# Designing a minibinder for the fluoride channel FluC

The target is the fluoride-specific ion channel FluC from Cyanophyceae.

Target sequence: MNSPWLLPFWIALGAIPGALARHYLIILFTEKLGTNFPFGTFFVNLSGSVLMGFSVTLIDKNIPWLNGLIIVGFIASYTTFSTYVLDTSKLGQQKRYASALIYFIGSPLGGLLGLKLGIFLAG

Starting binder sequence: DPDELSPRQRRIAARAAKLAAEVFDDDDDDDGPERFLAAAQLGAFLFLYALVFGDDADNPVNRRAAALLINAQFGIDEDEAERLLREVLADD

Co-folded model of the target and the binder:
């Protein structure tokens, strides 16, 4: 299980359900709340931050297959963390400055608060 | 509301801005708005980490967790991200 040659397998195994969960939750939020603000993205990233804090606290960092499955695979694919800067920039280019400011501050603040909650829940 | 921040918080904010600017300073192929925005968001993250975690910001588990968020959002190596989180709280 700890073979470095199997790590891409564990990452892929976690990434598939992570991406599917993100996809359908964003669709659900779009259908319920509309597209005026990215509520789905905030929910996905806030819940992902909670899961990150929970998982980091409980998972021994020296177990590569489990970190690959949960943290690198599932959580990374479930969240849209890697697009925060790009999404903020796009909102600014569209001259949607109120949304851009909320996203600019809300992303790090929501992420850190979610992280703290997840760590608390694991303790 | 210019007096909300304590002197310590002001020093942390300045250090967060400096550290974030240094991370993005040596990419000489691209000076677009995304690079500036990334530096600003990283600085905000470092400052908010100190505020949100307060006295718990020195805890290694909290720092690793925050470093993983920095890695996910900015692509910064986990060890470098942990260094940034330690240095933003440094007293000197």
């Amino acid at each position: 299980m700890n073979s470095p040659w199997l790590l891409p397998f564990w990452i892929a195994l976690g990434a598939i359900p992570g991406a599917l969960a993100r996809h359908y939750l964003i669709i659900l939020f779009t259908e319920k709340l509309g597209t005026n603000f990215p509520f789905g993205t905030f929910f996905v990233n806030l819940s992902g931050s909670v899961l990150m804090g929970f998982s980091v606290t409980l998972i021994d960092k020296n177990i590569p297959w489990l970190n690959g499955l949960i943290i690198v695979g599932f959580i990374a694919s479930y969240t849209t963390f890697s697009t925060y800067v790009l999404d903020t920039s796009k909102l600014g280019q569209q001259k949607r400055y109120a949304s851009a400011l909320i996203y600019f501050i809300g992303s790090p603040l929501g992420g850190l608060l979610g992280l703290k909650l997840g760590i608390f829940l694991a303790g | 509301d210019p007096d909300e921040l304590s002197p310590r918080q002001r020093r942390i904010a300045a250090r967060a801005a400096k550290l974030a600017a240094e991370v993005f300073d040596d990419d000489d192929d691209d000076d677009g708005p995304e690079r500036f925005l990334a530096a600003a968001q990283l600085g905000a993250f470092l400052f908010l980490y100190a505020l949100v975690f307060g006295d718990d910001a020195d805890n290694p588990v909290n720092r690793r967790a925050a470093a993983l968020l920095i890695n996910a959002q900015f692509g910064i190596d986990e060890d470098e991200a942990e260094r940034l989180l330690r240095e933003v709280l440094a007293d000197d």

All structures here are computer models, and every effect on binding is predicted from them rather than measured.

## Round 1: Leu69→Gln

Q: What does Leu69→Gln do in the binder's third helix?

A: It is predicted to be harmless, and the baseline, the best design so far, stays unchanged. Leucine packs against the target's Phe81, Gly111 and Leu115. Glutamine loses Gly111 but adds a hydrogen bond to the target's Ser49, which may compensate.

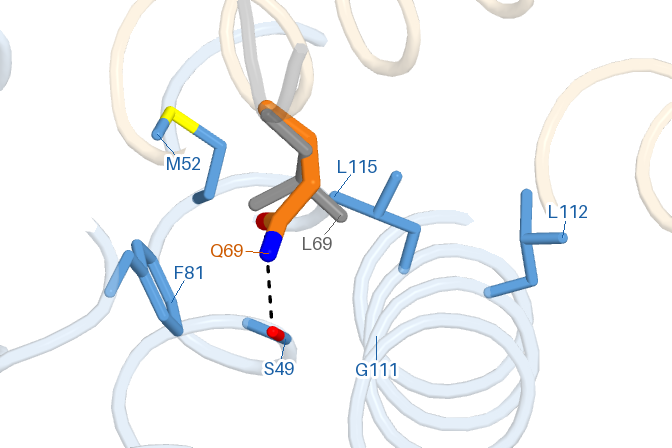
Leu69→Gln near Ser49, Phe81 and Leu115, with the old side chain gray, the new one orange and target residues blue. The close-ups each come from a single predicted structure, whose polar contacts are dashed; the discussion ignores those that don't recur across predictions.

## Round 2: Leu69→Ala

Q: How does Leu69→Ala fare at the same position?

A: It comes out behind in the prediction and is dropped. Alanine loses the target's Phe81 and Gly111 and only grazes Leu115. Since glutamine is tolerated, side-chain reach probably matters more here than strict hydrophobicity.

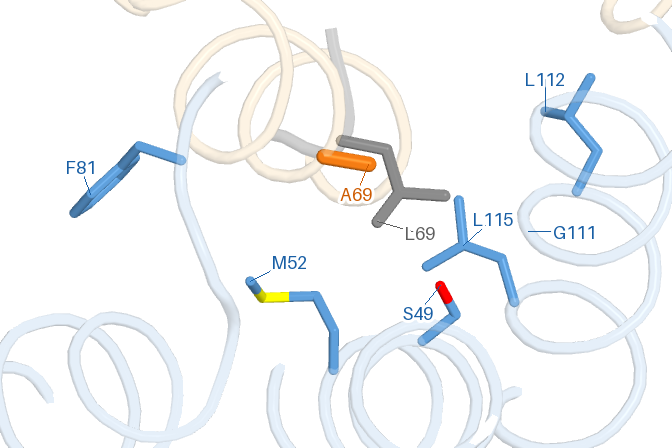
Leu69→Ala with the target's Phe81, Gly111 and Leu115.

## Round 3: Gln73→Ala

Q: What follows from Gln73→Ala, a turn further along the third helix?

A: The mutation is predicted to be helpful and joins the baseline. Glutamine rests on the target's Tyr84, whereas alanine meets Phe81. The binder's Gln41 now packs against Tyr84 and hydrogen-bonds to its backbone, so a smaller side chain may let neighbors settle closer.

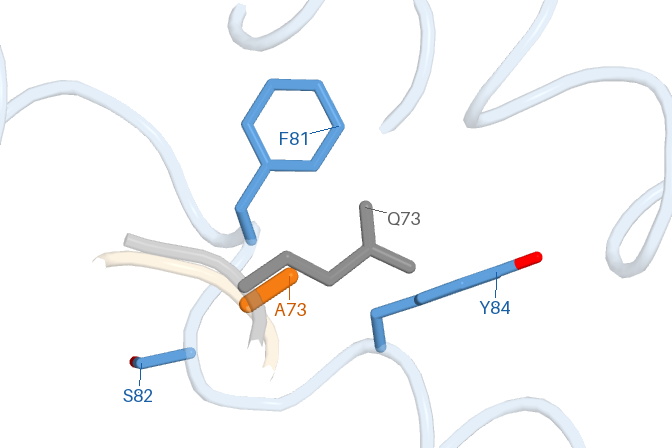
Gln73→Ala with the target's Phe81 and Tyr84.

## Round 4: Val61→Thr

Q: What is the effect of Val61→Thr, early in the third helix?

A: The prediction is level with the baseline, which stands. Threonine is shaped much like valine, with a hydroxyl replacing a methyl, and both pack against the target's Thr57.

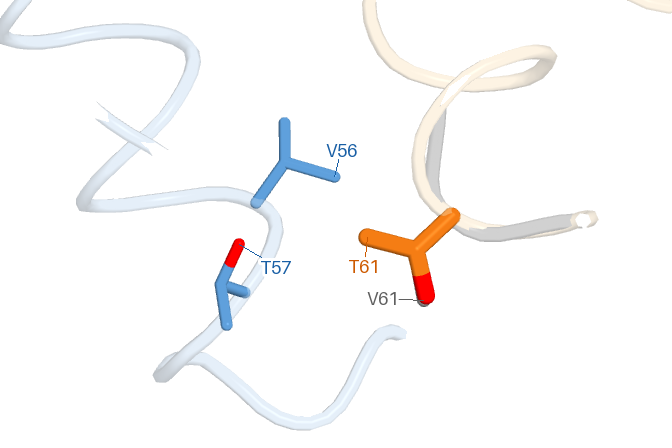
Val61→Thr with the target's Val56 and Thr57.

## Round 5: Ala65→His

Q: How does the third helix take Ala65→His?

A: This is predicted to be very harmful and is rejected. Histidine keeps alanine's contacts with the target's Val56 and Leu115 and adds Ile119. However, the binder's Arg64 loses its hydrogen bond to target Asn67, and binder Leu68 leaves target Ile71. A bulky, polar ring probably fits poorly in this tight, greasy spot.

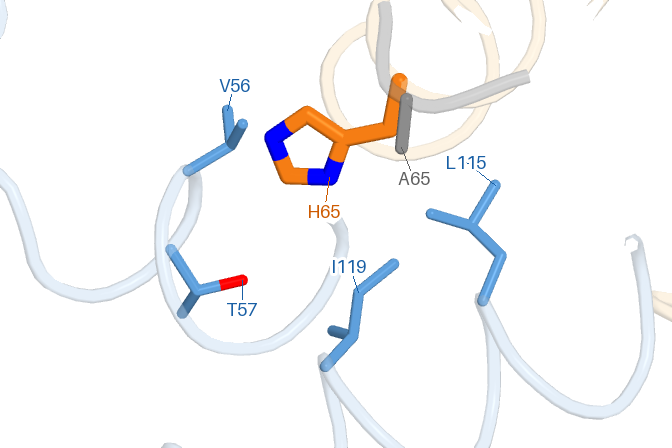
Ala65→His with the target's Val56, Leu115 and Ile119.

## Round 6: Glu34→Leu

Q: What happens with Glu34→Leu, near the start of the binder's second helix?

A: It is predicted to be harmless, but is not adopted. Glutamate only brushes the target's Val85, Leu86 and Ser89. Leucine packs against Val85, a gain perhaps offset by binder Gln41 losing its hydrogen bond to the backbone of target Tyr84.

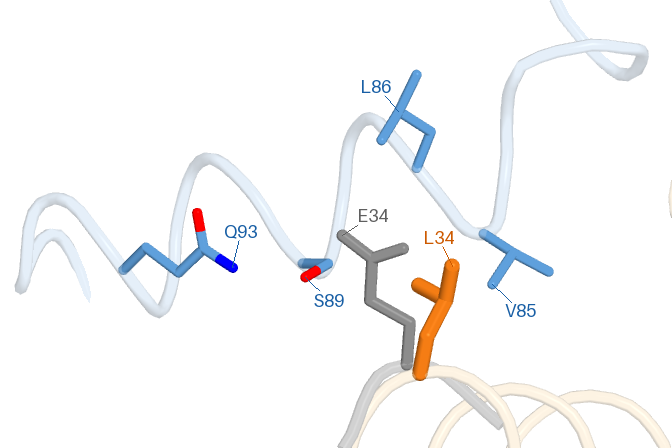
Glu34→Leu with the target's Val85, Leu86 and Ser89.

## Round 7: Asn62→Trp

Q: Where does Asn62→Trp, in the third helix, stand against the baseline?

A: It falls behind in the prediction and is discarded. Asparagine hardly reaches the target's Ile119, while tryptophan lies against both Ile119 and Lys116. The added contact does not explain the setback.

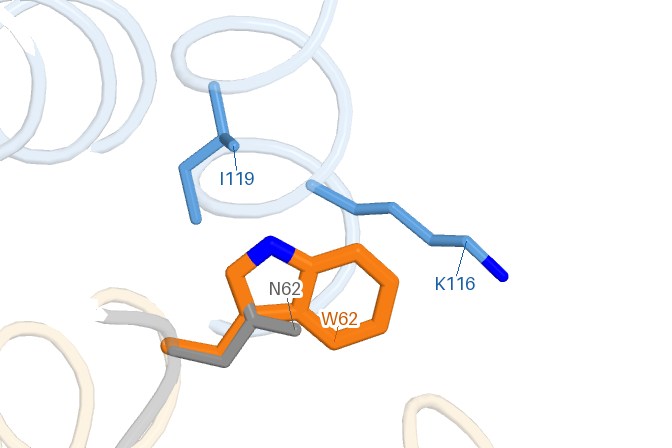
Asn62→Trp with the target's Lys116 and Ile119.

## Round 8: Leu37→Phe

Q: What does Leu37→Phe do in the second helix?

A: The prediction is that it is harmful, so leucine stays. Leucine nestles against the target's Thr88, Ser89 and Phe104; phenylalanine retains only Ser89. Binder Gln41 also loses its hydrogen bond to the backbone of target Tyr84. The rigid ring seems to be the wrong shape for this space.

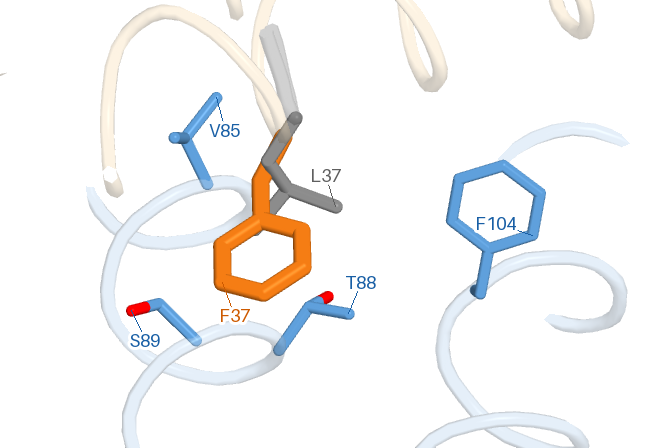
Leu37→Phe with the target's Thr88, Ser89 and Phe104.

## Round 9: Phe45→Leu

Q: How does Phe45→Leu, midway along the second helix, compare?

A: It is predicted to be harmless, leaving the baseline as it is. Both side chains cover the target's Pro108 and Leu112, suggesting that this nonpolar patch does not require an aromatic partner.

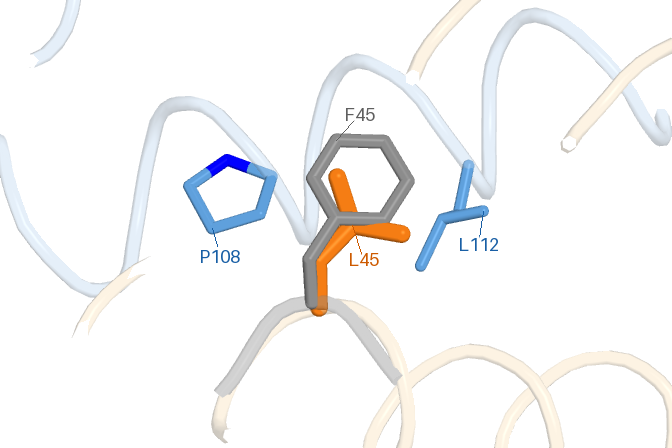
Phe45→Leu with the target's Pro108 and Leu112.

## Round 10: Gln41→Leu

Q: What comes of Gln41→Leu in the second helix?

A: The mutant comes out behind in the prediction and is set aside. Leucine preserves packing against the target's Tyr84, Val85 and Phe104, but cannot form glutamine's hydrogen bonds to Thr88 and the Tyr84 backbone. Bulk beside these polar groups may be costly when it cannot pair with them.

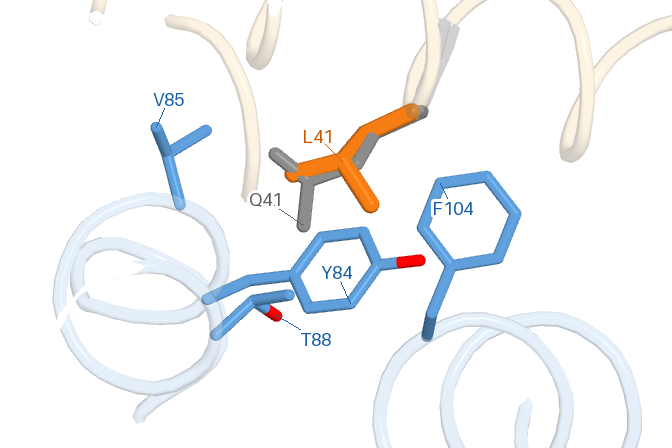
Gln41→Leu with the target's Tyr84, Val85, Thr88 and Phe104.

## Round 11: Gln41→Glu

Q: And what about Gln41→Glu?

A: This too is predicted to be harmful, and glutamine remains. Glutamate keeps the packing and the hydrogen bond to the target's Thr88, but loses the bond to the Tyr84 backbone. Binder Ala72 also loses its backbone bond to target Ser82. Burying a charge among largely nonpolar residues is a plausible cause.

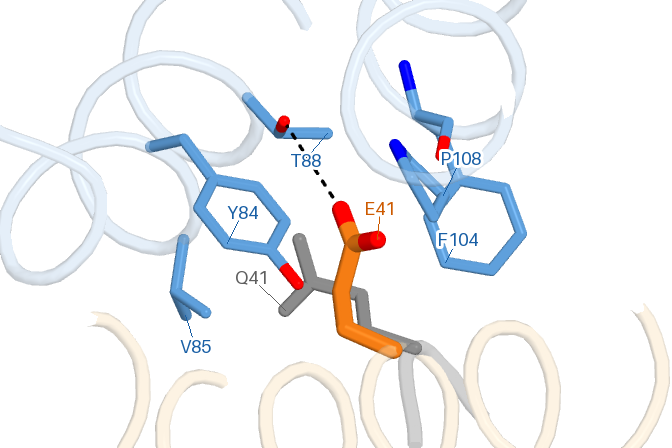
Gln41→Glu with the target's Tyr84, Thr88 and Phe104.

## Round 12: Glu34→Gln

Q: What changes with Glu34→Gln in the second helix?

A: The predicted effect is neutral, and the mutation is not kept. Like glutamate, uncharged glutamine only skims the target's Val85 and Ser89, so the negative charge appears to contribute little.

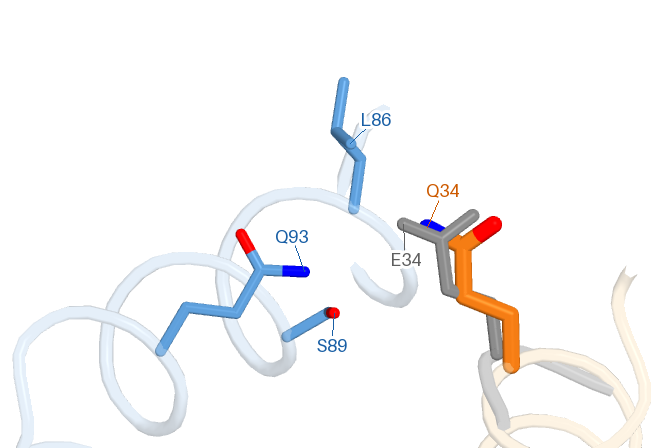
Glu34→Gln with the target's Leu86, Ser89 and Gln93.

## Round 13: Glu34→Arg

Q: How does reversing the charge with Glu34→Arg turn out?

A: It is predicted to be harmless, and the baseline holds. Arginine makes only glancing contact with the target's Val85. Acidic, basic, neutral and hydrophobic residues all fare alike here, as expected at an interface's edge.

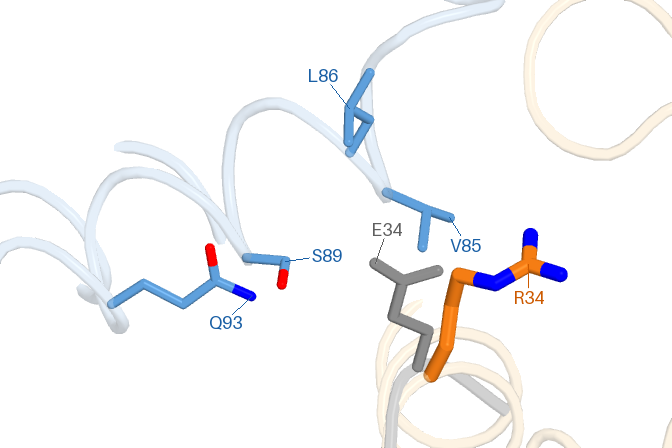
Glu34→Arg with the target's Val85, Leu86 and Ser89.

## Round 14: Ala72→Leu

Q: What is the result of Ala72→Leu in the third helix?

A: Leucine comes out ahead in the prediction and enters the baseline alongside Ala73. Alanine's backbone hydrogen bond to the target's Ser82 disappears, but leucine reaches Ala76, and binder Ala73 gains contact with target Tyr84. The extra nonpolar packing apparently outweighs the lost bond.

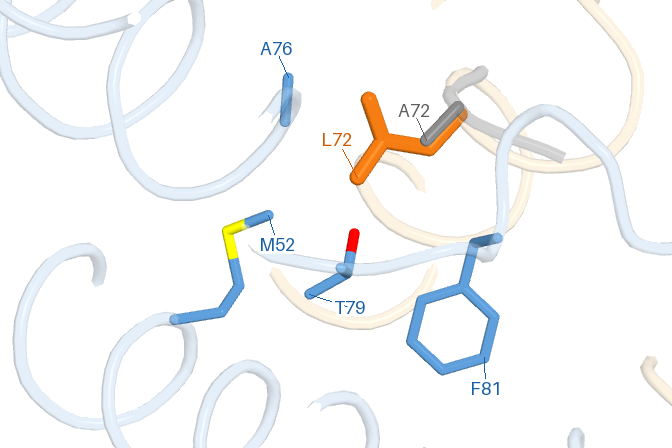
Ala72→Leu with the target's Met52, Ala76 and Phe81.

## Round 15: Ala73→Gln

Q: With Leu72 in place, what does the reversal Ala73→Gln do?

A: It is predicted to be harmful, so Ala73 stays. Both residues touch the target's Phe81 and Tyr84, but with glutamine here, binder Gln41 loses its packing on target Tyr84 and its hydrogen bond to Thr88. As in round 3, the longer side chain seems to crowd its neighbor.

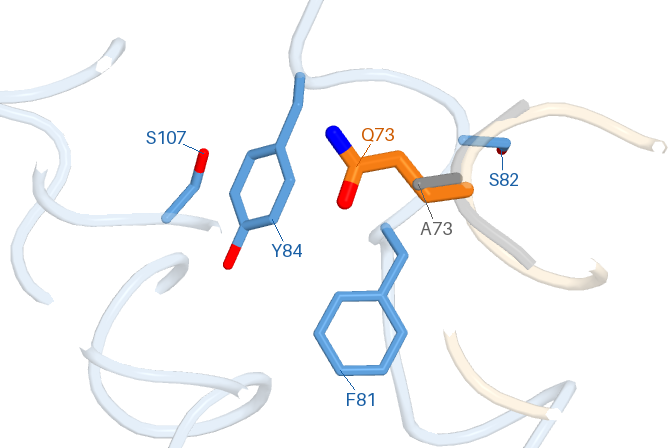
Ala73→Gln with the target's Phe81 and Tyr84.

## Round 16: Ala44→Leu

Q: How does the second helix respond to Ala44→Leu?

A: The mutation draws level in the prediction and is not carried forward. Alanine touches the target's Phe104, and leucine extends to Ile105 and Pro108 as well. There seems to be room, though filling it brings no clear predicted gain.

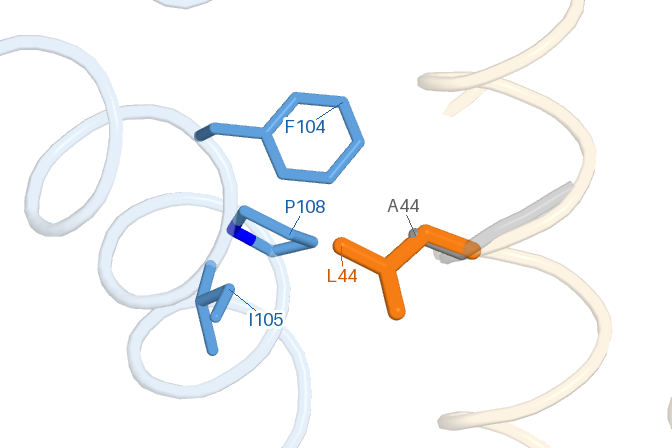
Ala44→Leu with the target's Phe104, Ile105 and Pro108.

## Round 17: Gln41→Ala

Q: What does Gln41→Ala do to the current baseline?

A: It is predicted to be harmless, though Gln41 is retained. Alanine still touches the target's Tyr84 and Phe104 but gives up Val85 and Thr88, hydrogen bond included. Meanwhile, binder Leu37 and Phe45 reach target Val85 and Tyr84, respectively. Lost hydrogen bonds alone therefore may not explain rounds 10 and 11, run before Leu72 was added; ill-suited bulk or charge may matter more.

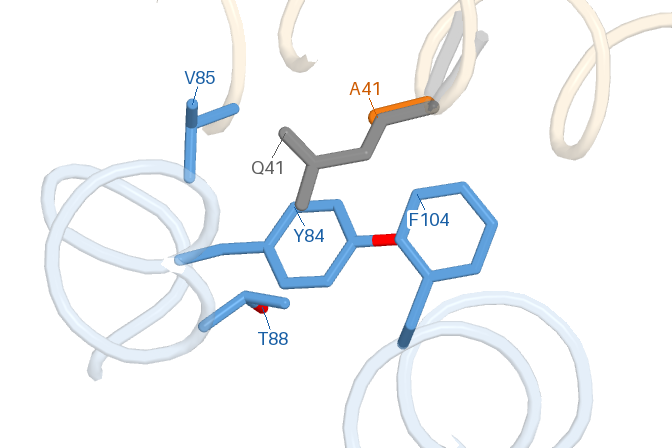
Gln41→Ala with the target's Tyr84, Val85, Thr88 and Phe104.

## Round 18: Val61→Thr

Q: How does Val61→Thr fare now that the baseline includes Leu72?

A: Again it is predicted to be harmless, and valine stays. Either residue rests against the target's Thr57, so the hydroxyl appears to matter little.

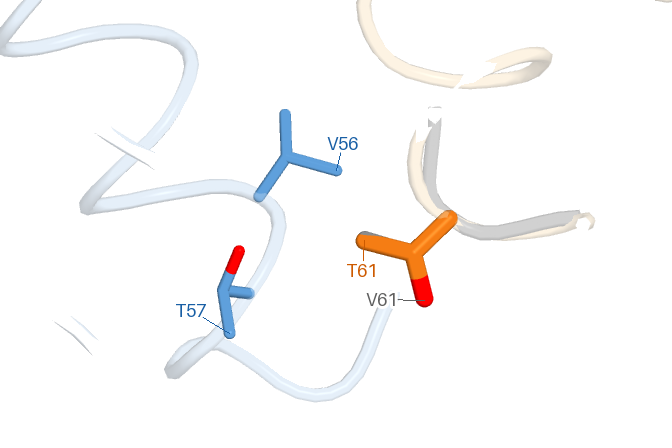
Val61→Thr beside the target's Val56 and Thr57.

## The best design

The best design carries Ala72→Leu and Gln73→Ala. It comes out ahead of the starting binder in the prediction, and its interface is modelled with confidence.

Final binder sequence: DPDELSPRQRRIAARAAKLAAEVFDDDDDDDGPERFLAAAQLGAFLFLYALVFGDDADNPVNRRAAALLINLAFGIDEDEAERLLREVLADD

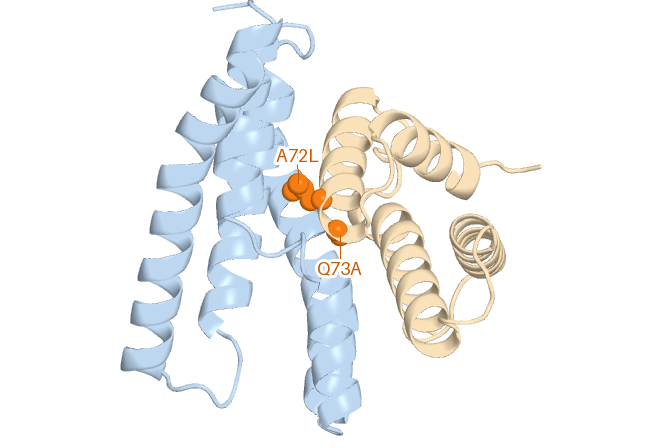
The whole final complex, with the target pale blue, the binder pale orange and side chains that differ from the start as orange spheres.

## What the predictions favor for this target

The predictions favor a largely hydrophobic face spanning the binder's second and third helices. On the second, Leu37 fits the target's Thr88, Ser89 and Phe104, while phenylalanine or leucine at 45 covers Pro108 and Leu112. Binder position 41, against target Tyr84 and Phe104, suits glutamine or alanine. The binder's Leu48, Tyr49, Val52 and Phe53, all untested, continue the packing across the target's stretch from Pro108 to Lys116.

On the third helix, the models prefer small alanine at 65, facing target Val56 and Leu115, and at 73, facing Phe81 and Tyr84. They favor more reach at 69, from leucine or glutamine, and leucine at 72 against target Ala76. Binder Arg64 and Leu68, also untested, supply a hydrogen bond to target Asn67 and packing on Met52 and Ile71, respectively. Binder positions 34, 44 and 61 tolerate the substitutions tried.

The predictions argue most strongly against histidine at binder position 65. They also disfavor phenylalanine at 37, leucine or glutamate at 41, tryptophan at 62, alanine at 69 and glutamine at 73. Added contact alone is a poor guide: the favored side chains fit their space without unsettling their neighbors.